The starting design is a 71-residue helical minibinder that rests mainly through its second and fourth helices on a bacterial DUF2442 domain-containing protein. All structures and binding effects described here are computed, and none has been measured.

Target sequence: MFYKVRDVKPCSNYELLVSFMNGETKLYAVAPLFRKWKPFEMLQSTKGLFEQVKVDAGGYGISWNDEIDLSCNELYHNGVPAR

Starting design: NSGERALAAVRRFADEHISDPEDRREMVELALEVMEYERSAERVARAVAMPGMRPHRVLGLMHRLLLAQRQ

Co-folded model of the target and the binder:
């Protein structure tokens, strides 16, 4: 099952507020990935980049650029309910 | 032909990278729509051949191509 993303909002402390097409909303913490995935270090070191996140066509993921992205299922399974 | 080869490449990619049968079918069905357009078929064939390519990136590419084709 692809839990497709409807909308993403960058929040403080490198958190994302993610709305899914199924009506669910989750908070996803990006900061733990800075140590795990080298390309993600750029989100911390480059001013304004984190806020540039966009939903990919079809909602199958989100991207900051061609090198930094997350799948919809990563966001869904590892996010926490935001209500 | 190039469309047939591209579709076969997508089927192999889906079989190799996607375990859920319904998710594999979703990718293949989207690929069938994209393969009606030769330039799009070529782009998809190149994408699925890239080392480290992930399924959600392929799905996003195909969706983008279909949006552009419906103009």
């Amino acid at each position: 099952m692809f839990y497709k993303v409807r909308d993403v909002k960058p929040c403080s402390n490198y958190e994302l507020l993610v709305s899914f097409m199924n009506g669910e909303t989750k908070l996803y913490a990006v900061a733990p990935l800075f140590r795990k995935w080298k390309p993600f270090e750029m989100l911390q070191s480059t001013k304004g980049l984190f806020e540039q996140v966009k939903v990919d066509a079809g909602g199958y993921g989100i991207s900051w650029n061609d090198e930094i992205d997350l799948s919809c299922n990563e966001l869904y399974h590892n996010g926490v309910p935001a209500r | 032909n190039s469309g047939e080869r591209a579709l076969a490449a997508v089927r192999r990619f889906a079989d190799e990278h996607i375990s859920d049968p319904e998710d594999r079918r979703e990718m293949v069905e989207l690929a069938l729509e994209v393969m009606e357009y030769e330039r799009s078929a070529e782009r998809v064939a190149r994408a699925v051949a890239m080392p480290g390519m992930r399924p959600h990136r392929v799905l996003g590419l195909m969706h983008r191509l279909l949006l552009a084709q419906r103009q």

On the binder's second helix, Asp23 packs against the target's Met1 and Phe2 and hydrogen bonds to the Met1 backbone, as does Asp20 from the preceding loop. The binder's Glu26 lies against target Phe2, pairs with Lys4 and hydrogen bonds to Tyr60. On the fourth helix, Leu59 meets the target's Phe2 and Tyr60, His56 meets Tyr60 and Ser71, His63 covers Ala57 and Gly58, and Arg64 rests on Ala57. The target's Asp69 forms a hydrogen bond with binder His56 and salt bridges with Arg54 and Arg57. Mutations are always in the binder, and each variant is compared with the baseline, the best design up to that point.

Changing aspartate 20 to asparagine and arginine 54 to alanine gives a predicted loss. Both are loop residues, with Asp20 bonded to the target's Met1 backbone and Arg54 paired with its Asp69. Asparagine can still hydrogen bond, whereas alanine cannot replace a salt bridge, but the variant has no reliable pose and the two effects cannot be separated.

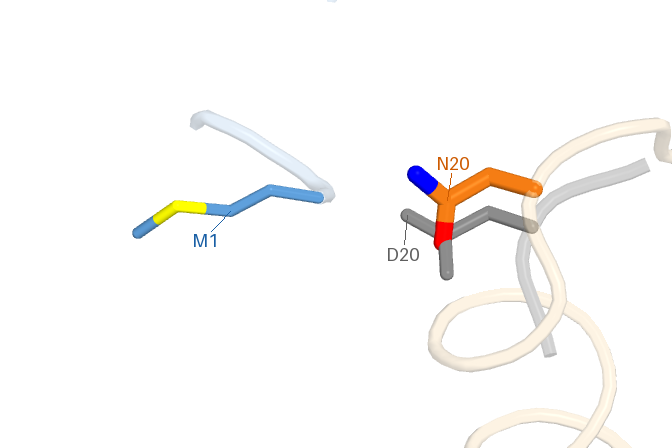
Aspartate 20 to asparagine beside target Met1, with the old side chain in gray, the new one in orange and the target in blue. Dashes in these pictures mark polar contacts in a single prediction; the description keeps to bonds found in a majority of the models.

With aspartate 23 mutated to isoleucine, predicted affinity decreases sharply. The model cannot place this variant with confidence. Isoleucine has no polar group to take over the bond to the target's Met1 backbone, which suggests that packing against Met1 and Phe2 is only part of what this position supplies.

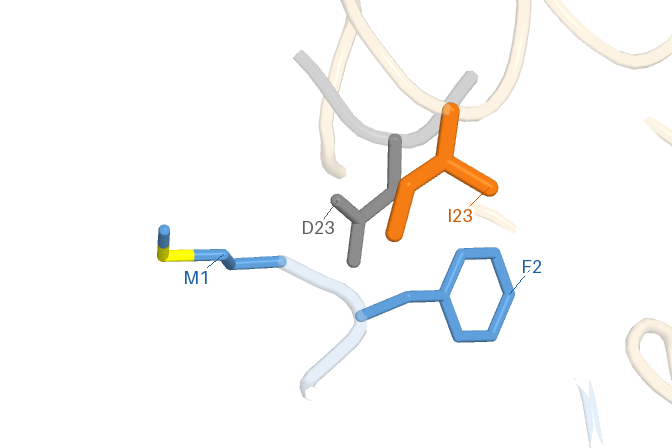
Aspartate 23 to isoleucine, with target Met1 and Phe2.

Mutating asparagine 1 to methionine and leucine 30 to methionine yields a predicted gain, and the pair enters the baseline. Position 1 makes no lasting target contact in either form. On the second helix, Met30 packs against the target's Tyr60, which Leu30 did not steadily reach. A longer, flexible side chain suits an aromatic neighbour and may explain the gain, although neither mutation is tested alone.

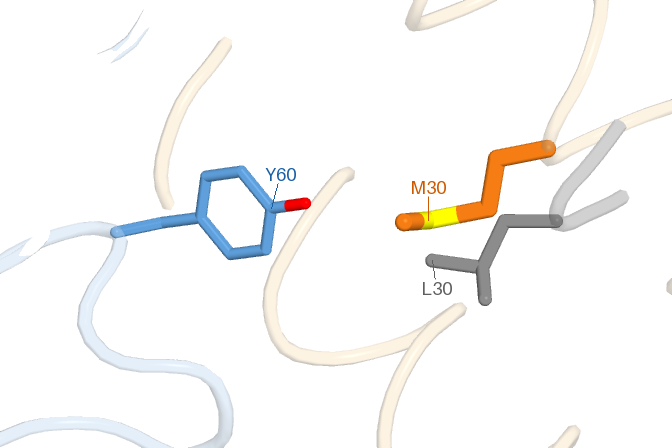
Leucine 30 to methionine, with target Tyr60.

When alanine 31 goes to phenylalanine, the modelled interaction gets much weaker. Neither residue holds a contact with the target, but the binder's His56 loses the packing against target Leu70 that it has in the baseline. The large ring may disturb how the binder's helices fit together, shifting the interface indirectly.

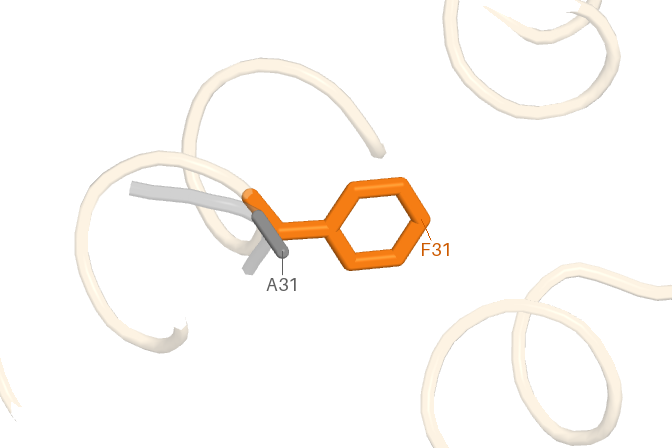
Alanine 31 to phenylalanine, with no target residue near enough to draw.

Leucine 59 to glutamine brings a large predicted loss. Leu59 sits on the fourth helix against the target's Phe2 and Tyr60, and no dependable pose emerges once it is replaced. Glutamine is similar in size, so the likely cost is that of putting a polar amide against aromatic rings.

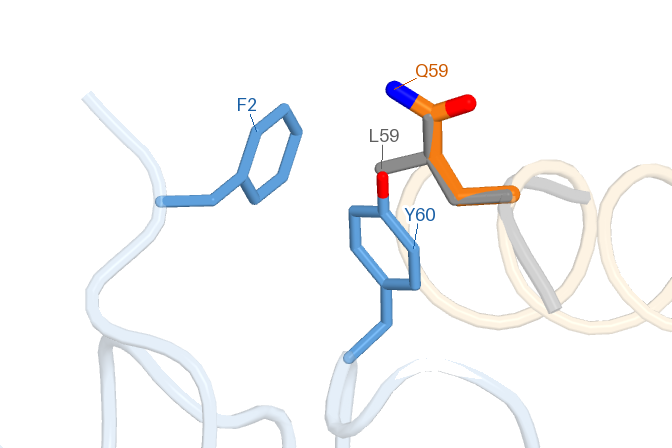
Leucine 59 to glutamine, with target Phe2 and Tyr60.

For arginine 57 to methionine, predicted affinity is far lower. In this baseline, Arg57 hydrogen bonds from the fourth helix to the backbone of the target's Asp66, while Met57 only grazes Asp69. Methionine keeps much of the length but lacks the charge and hydrogen bond donors that this acidic stretch of the target appears to need.

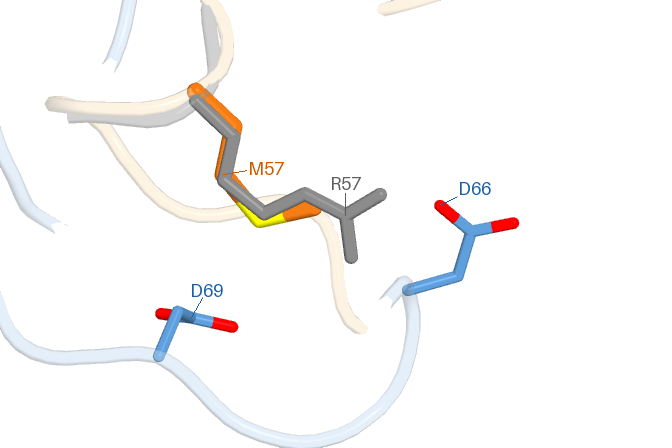
Arginine 57 to methionine, with target Asp66 and Asp69.

Replacing leucine 67 with glutamate increases predicted affinity, and this mutation is carried forward. Neither side chain at this fourth-helix position engages the target steadily, and the binder's Met30 loses its firm packing on target Tyr60. Glutamate may suit an exposed helical site better, but the contacts do not explain the gain.

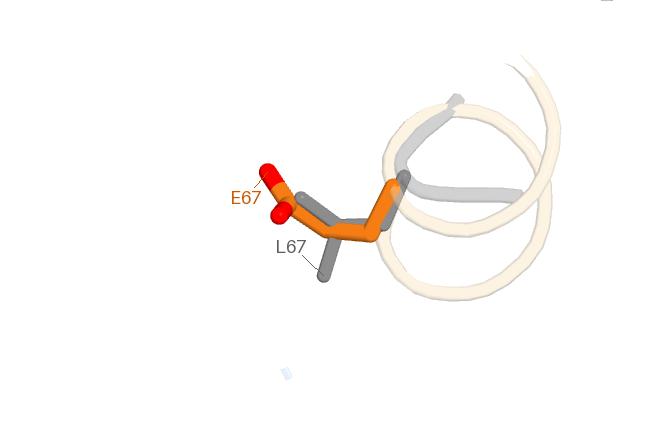
Leucine 67 to glutamate, with no target residue close enough to show.

A variant combining methionine 30 to asparagine, leucine 59 to proline and glycine 60 to aspartate shows a large predicted loss. Its placement on the target is uncertain. In the baseline, Leu59 packs on the target's Phe2 and Tyr60, Met30 brushes Tyr60, and the binder's Gly60 lightly touches Ala57 and Tyr60. Proline could break the fourth helix, aspartate adds bulk and charge close to the target, and asparagine makes a nonpolar site polar. Any of these could contribute.

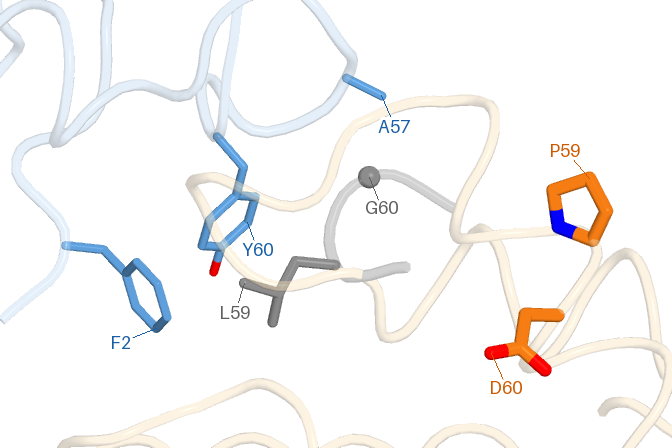
Leucine 59 to proline and glycine 60 to aspartate, laid onto the earlier design's pose, with target Phe2, Ala57 and Tyr60.

Together, methionine 50 to isoleucine, arginine 64 to glutamate and leucine 65 to phenylalanine leave predicted affinity essentially unchanged, so the baseline stands. Positions 50 and 65 have no steady target contact before or after. Glu64 only skims the target's Ala57, where Arg64 packed against it. Unless the mutations offset one another, this contact at the edge of the site matters little.

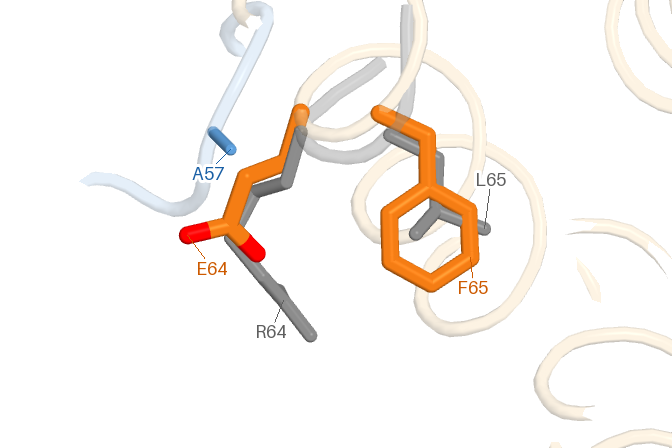
Arginine 64 to glutamate and leucine 65 to phenylalanine, with target Ala57.

With arginine 54 to lysine, histidine 56 to tyrosine and leucine 59 to tyrosine, the modelled interaction becomes far weaker. No trustworthy pose is found. In the baseline, His56 fits against the target's Tyr60, Leu70 and Ser71 and joins Arg54 in holding Asp69, while Leu59 lies on Phe2 and Tyr60. Lysine preserves the charge, but the tyrosines may be too large for these central sites. Their individual effects remain unresolved.

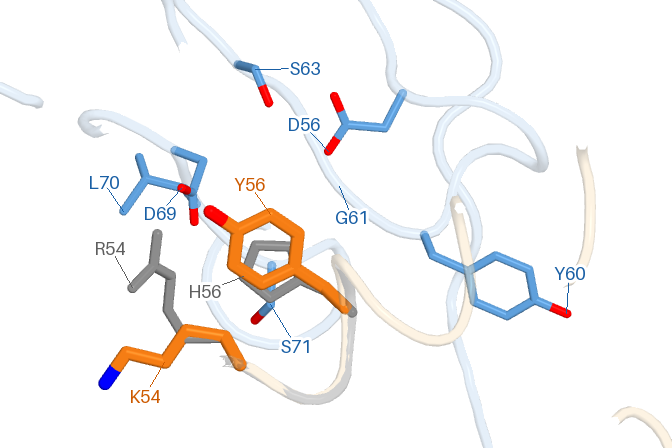
Histidine 56 to tyrosine and arginine 54 to lysine, laid onto the earlier design's pose, with target Asp56, Tyr60, Gly61, Ser63, Asp69, Leu70 and Ser71.

Aspartate 23 to isoleucine, made this time in the current baseline, produces a large predicted loss. Here the model does provide a pose, in which Ile23 still packs on the target's Phe2 but has neither the hydrogen bond nor the packing that Asp23 had with Met1. This supports the inference that the start of the target chain needs a polar partner.

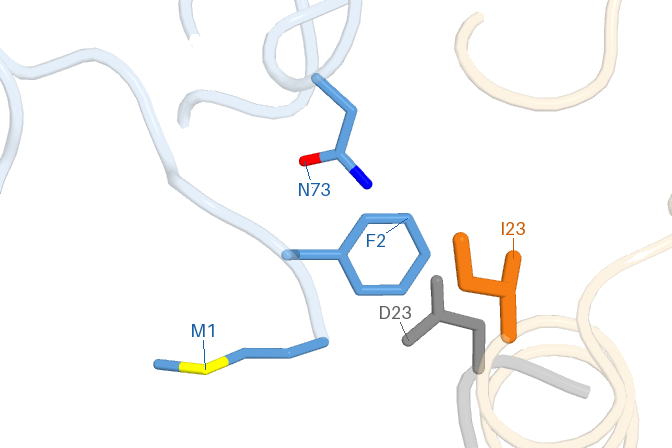
Aspartate 23 to isoleucine, with target Met1, Phe2 and Asn73.

Histidine 63 to tryptophan makes little difference to predicted affinity and is not retained. The larger ring keeps the packing on the target's Ala57 and Gly58 and extends to Tyr60, while the binder's Arg57 loses a salt bridge with target Asp66. The added surface and the lost charge pair may roughly cancel.

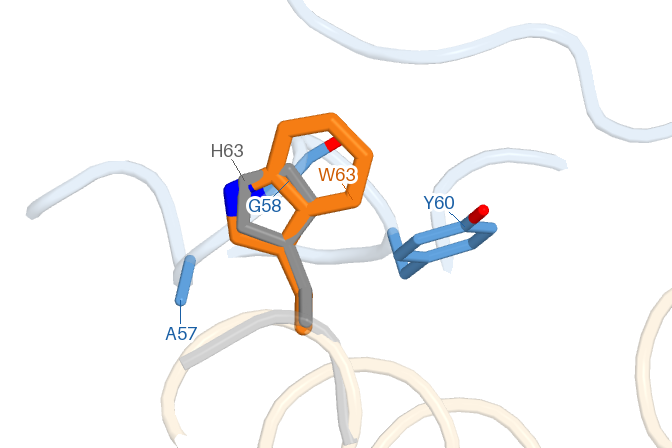
Histidine 63 to tryptophan, with target Ala57, Gly58 and Tyr60.

Predicted affinity falls steeply when histidine 56 goes to lysine, arginine 57 to lysine and histidine 63 to glutamine. The variant cannot be positioned reliably. It gives up the ring of His56 against the target's Tyr60, Leu70 and Ser71, and that of His63 over Ala57 and Gly58. It also replaces Arg57, which bonds to the Asp66 backbone and pairs with both Asp66 and Asp69. Positive charge alone seems insufficient for this acidic patch, though no single mutation can be blamed.

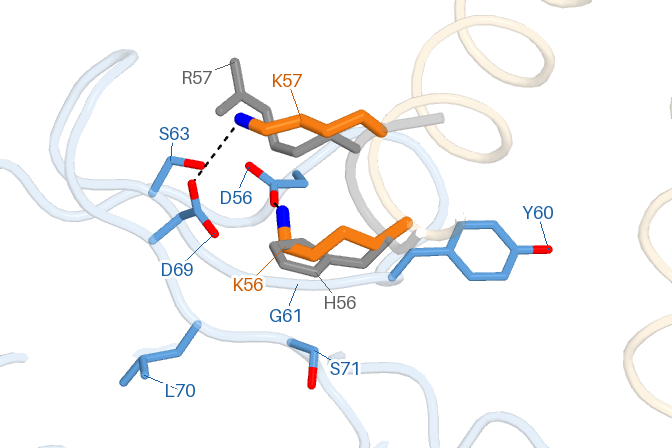
Histidine 56 to lysine and arginine 57 to lysine, with target Asp56, Tyr60, Gly61, Ser63, Asp69, Leu70 and Ser71.

Pairing aspartate 23 to isoleucine with histidine 63 to tyrosine lowers predicted affinity. Ile23 again keeps the target's Phe2 and loses Met1, while Tyr63, like tryptophan, adds Tyr60 to the contacts with Ala57 and Gly58. The loss is smaller than with Ile23 alone, so tyrosine may compensate in part, but it is not tested by itself.

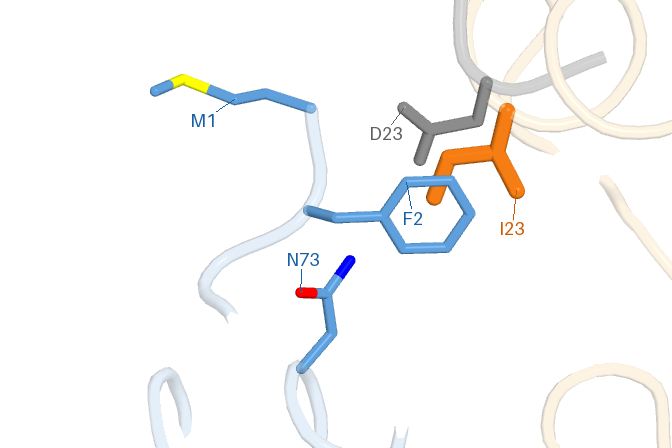
Aspartate 23 to isoleucine in the paired variant, with target Met1, Phe2 and Asn73.

Leucine 59 to phenylalanine weakens the modelled interaction greatly. Phe59 still packs on the target's Phe2 and Tyr60, but its neighbours suffer: Glu26 loses target Phe2, His56 loses Leu70, and Arg57 loses its bond to the Asp66 backbone. The ring probably props the surfaces apart. Read alongside the glutamine variant, this suggests that the site requires leucine's shape as well as its hydrophobicity.

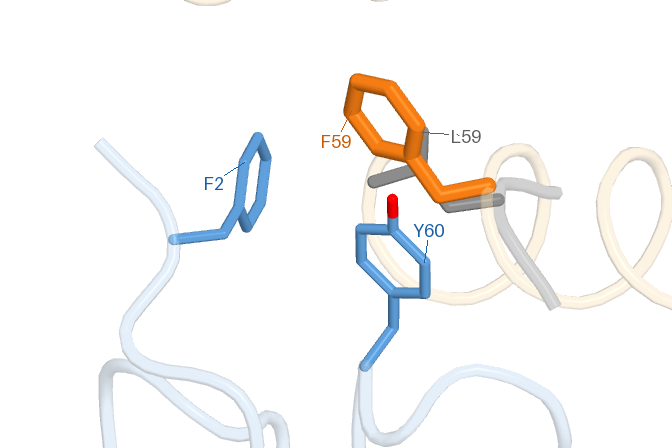
Leucine 59 to phenylalanine, with target Phe2 and Tyr60.

Introducing glutamate 16 to arginine, methionine 27 to phenylalanine and alanine 45 to isoleucine gives a predicted gain, and this variant becomes the baseline. The positions lie on the first, second and third helices, and none contacts the target steadily before or after. Elsewhere, the binder's Asp23 gains a hydrogen bond to target Asn73, while Asp20 loses its bond to Met1 and Glu26 loses its polar links to Lys4 and Tyr60. Altered packing within the binder may reseat the second helix, but the contacts neither account fully for the gain nor assign it to one mutation.

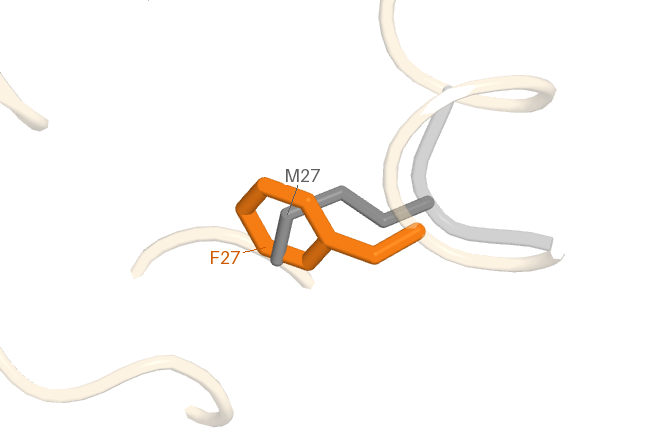
Methionine 27 to phenylalanine, with no target residue within drawing range.

After glutamate 26 is changed to valine, predicted affinity is lower. Both residues pack on the target's Phe2, and Glu26 has already lost its polar links in this baseline, so the contacts offer no clear cause. Valine is less favorable in a helix and removes a charge near the target's Lys4, either of which might matter.

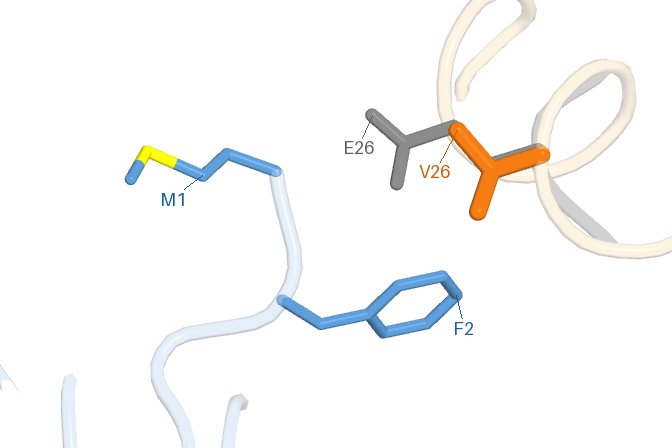
Glutamate 26 to valine, with target Met1 and Phe2.

The best design overall therefore carries Met1, Arg16, Phe27, Met30, Ile45 and Glu67. Its predicted affinity is far higher than that of the starting design, and its interface is modelled with confidence. Of the new residues, only Met30 contacts the target steadily, packing once more on Tyr60.

Final design: MSGERALAAVRRFADRHISDPEDRREFVEMALEVMEYERSAERVIRAVAMPGMRPHRVLGLMHRLLEAQRQ

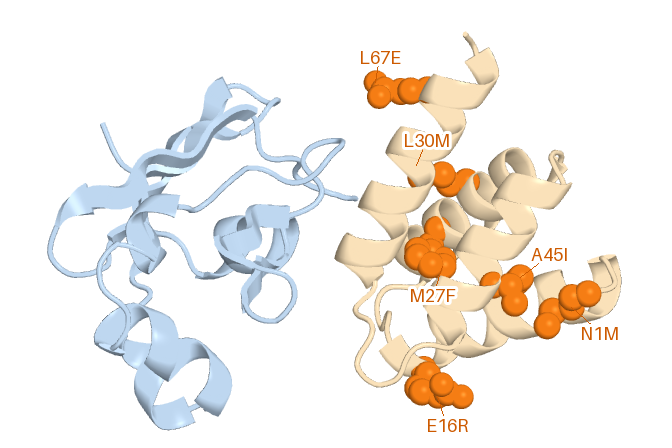
The whole final complex, with the target in pale blue, the binder in pale orange and the side chains that differ from the start as orange spheres.

Against this target, the predictions favor a closely fitted nonpolar centre with polar anchors on either side. The target's Phe2 and Tyr60 are best met by leucine at binder position 59, supported by Glu26 and Met30. Asp23 anchors one side through hydrogen bonds to the target's Met1 backbone and Asn73. On the other, Arg57 pairs with target Asp66 and Asp69 and bonds to Ser63, while Arg54 and the compact ring of His56 also hold Asp69, although those two are only ever changed in combination. Binder positions 63 and 64 appear more permissive, with room for a larger aromatic ring at 63, and positions away from the target can also bring predicted gains. The predictions argue against nonpolar replacements at 23, 26 and 57, a polar or aromatic side chain at 59, and a bulky ring at 31.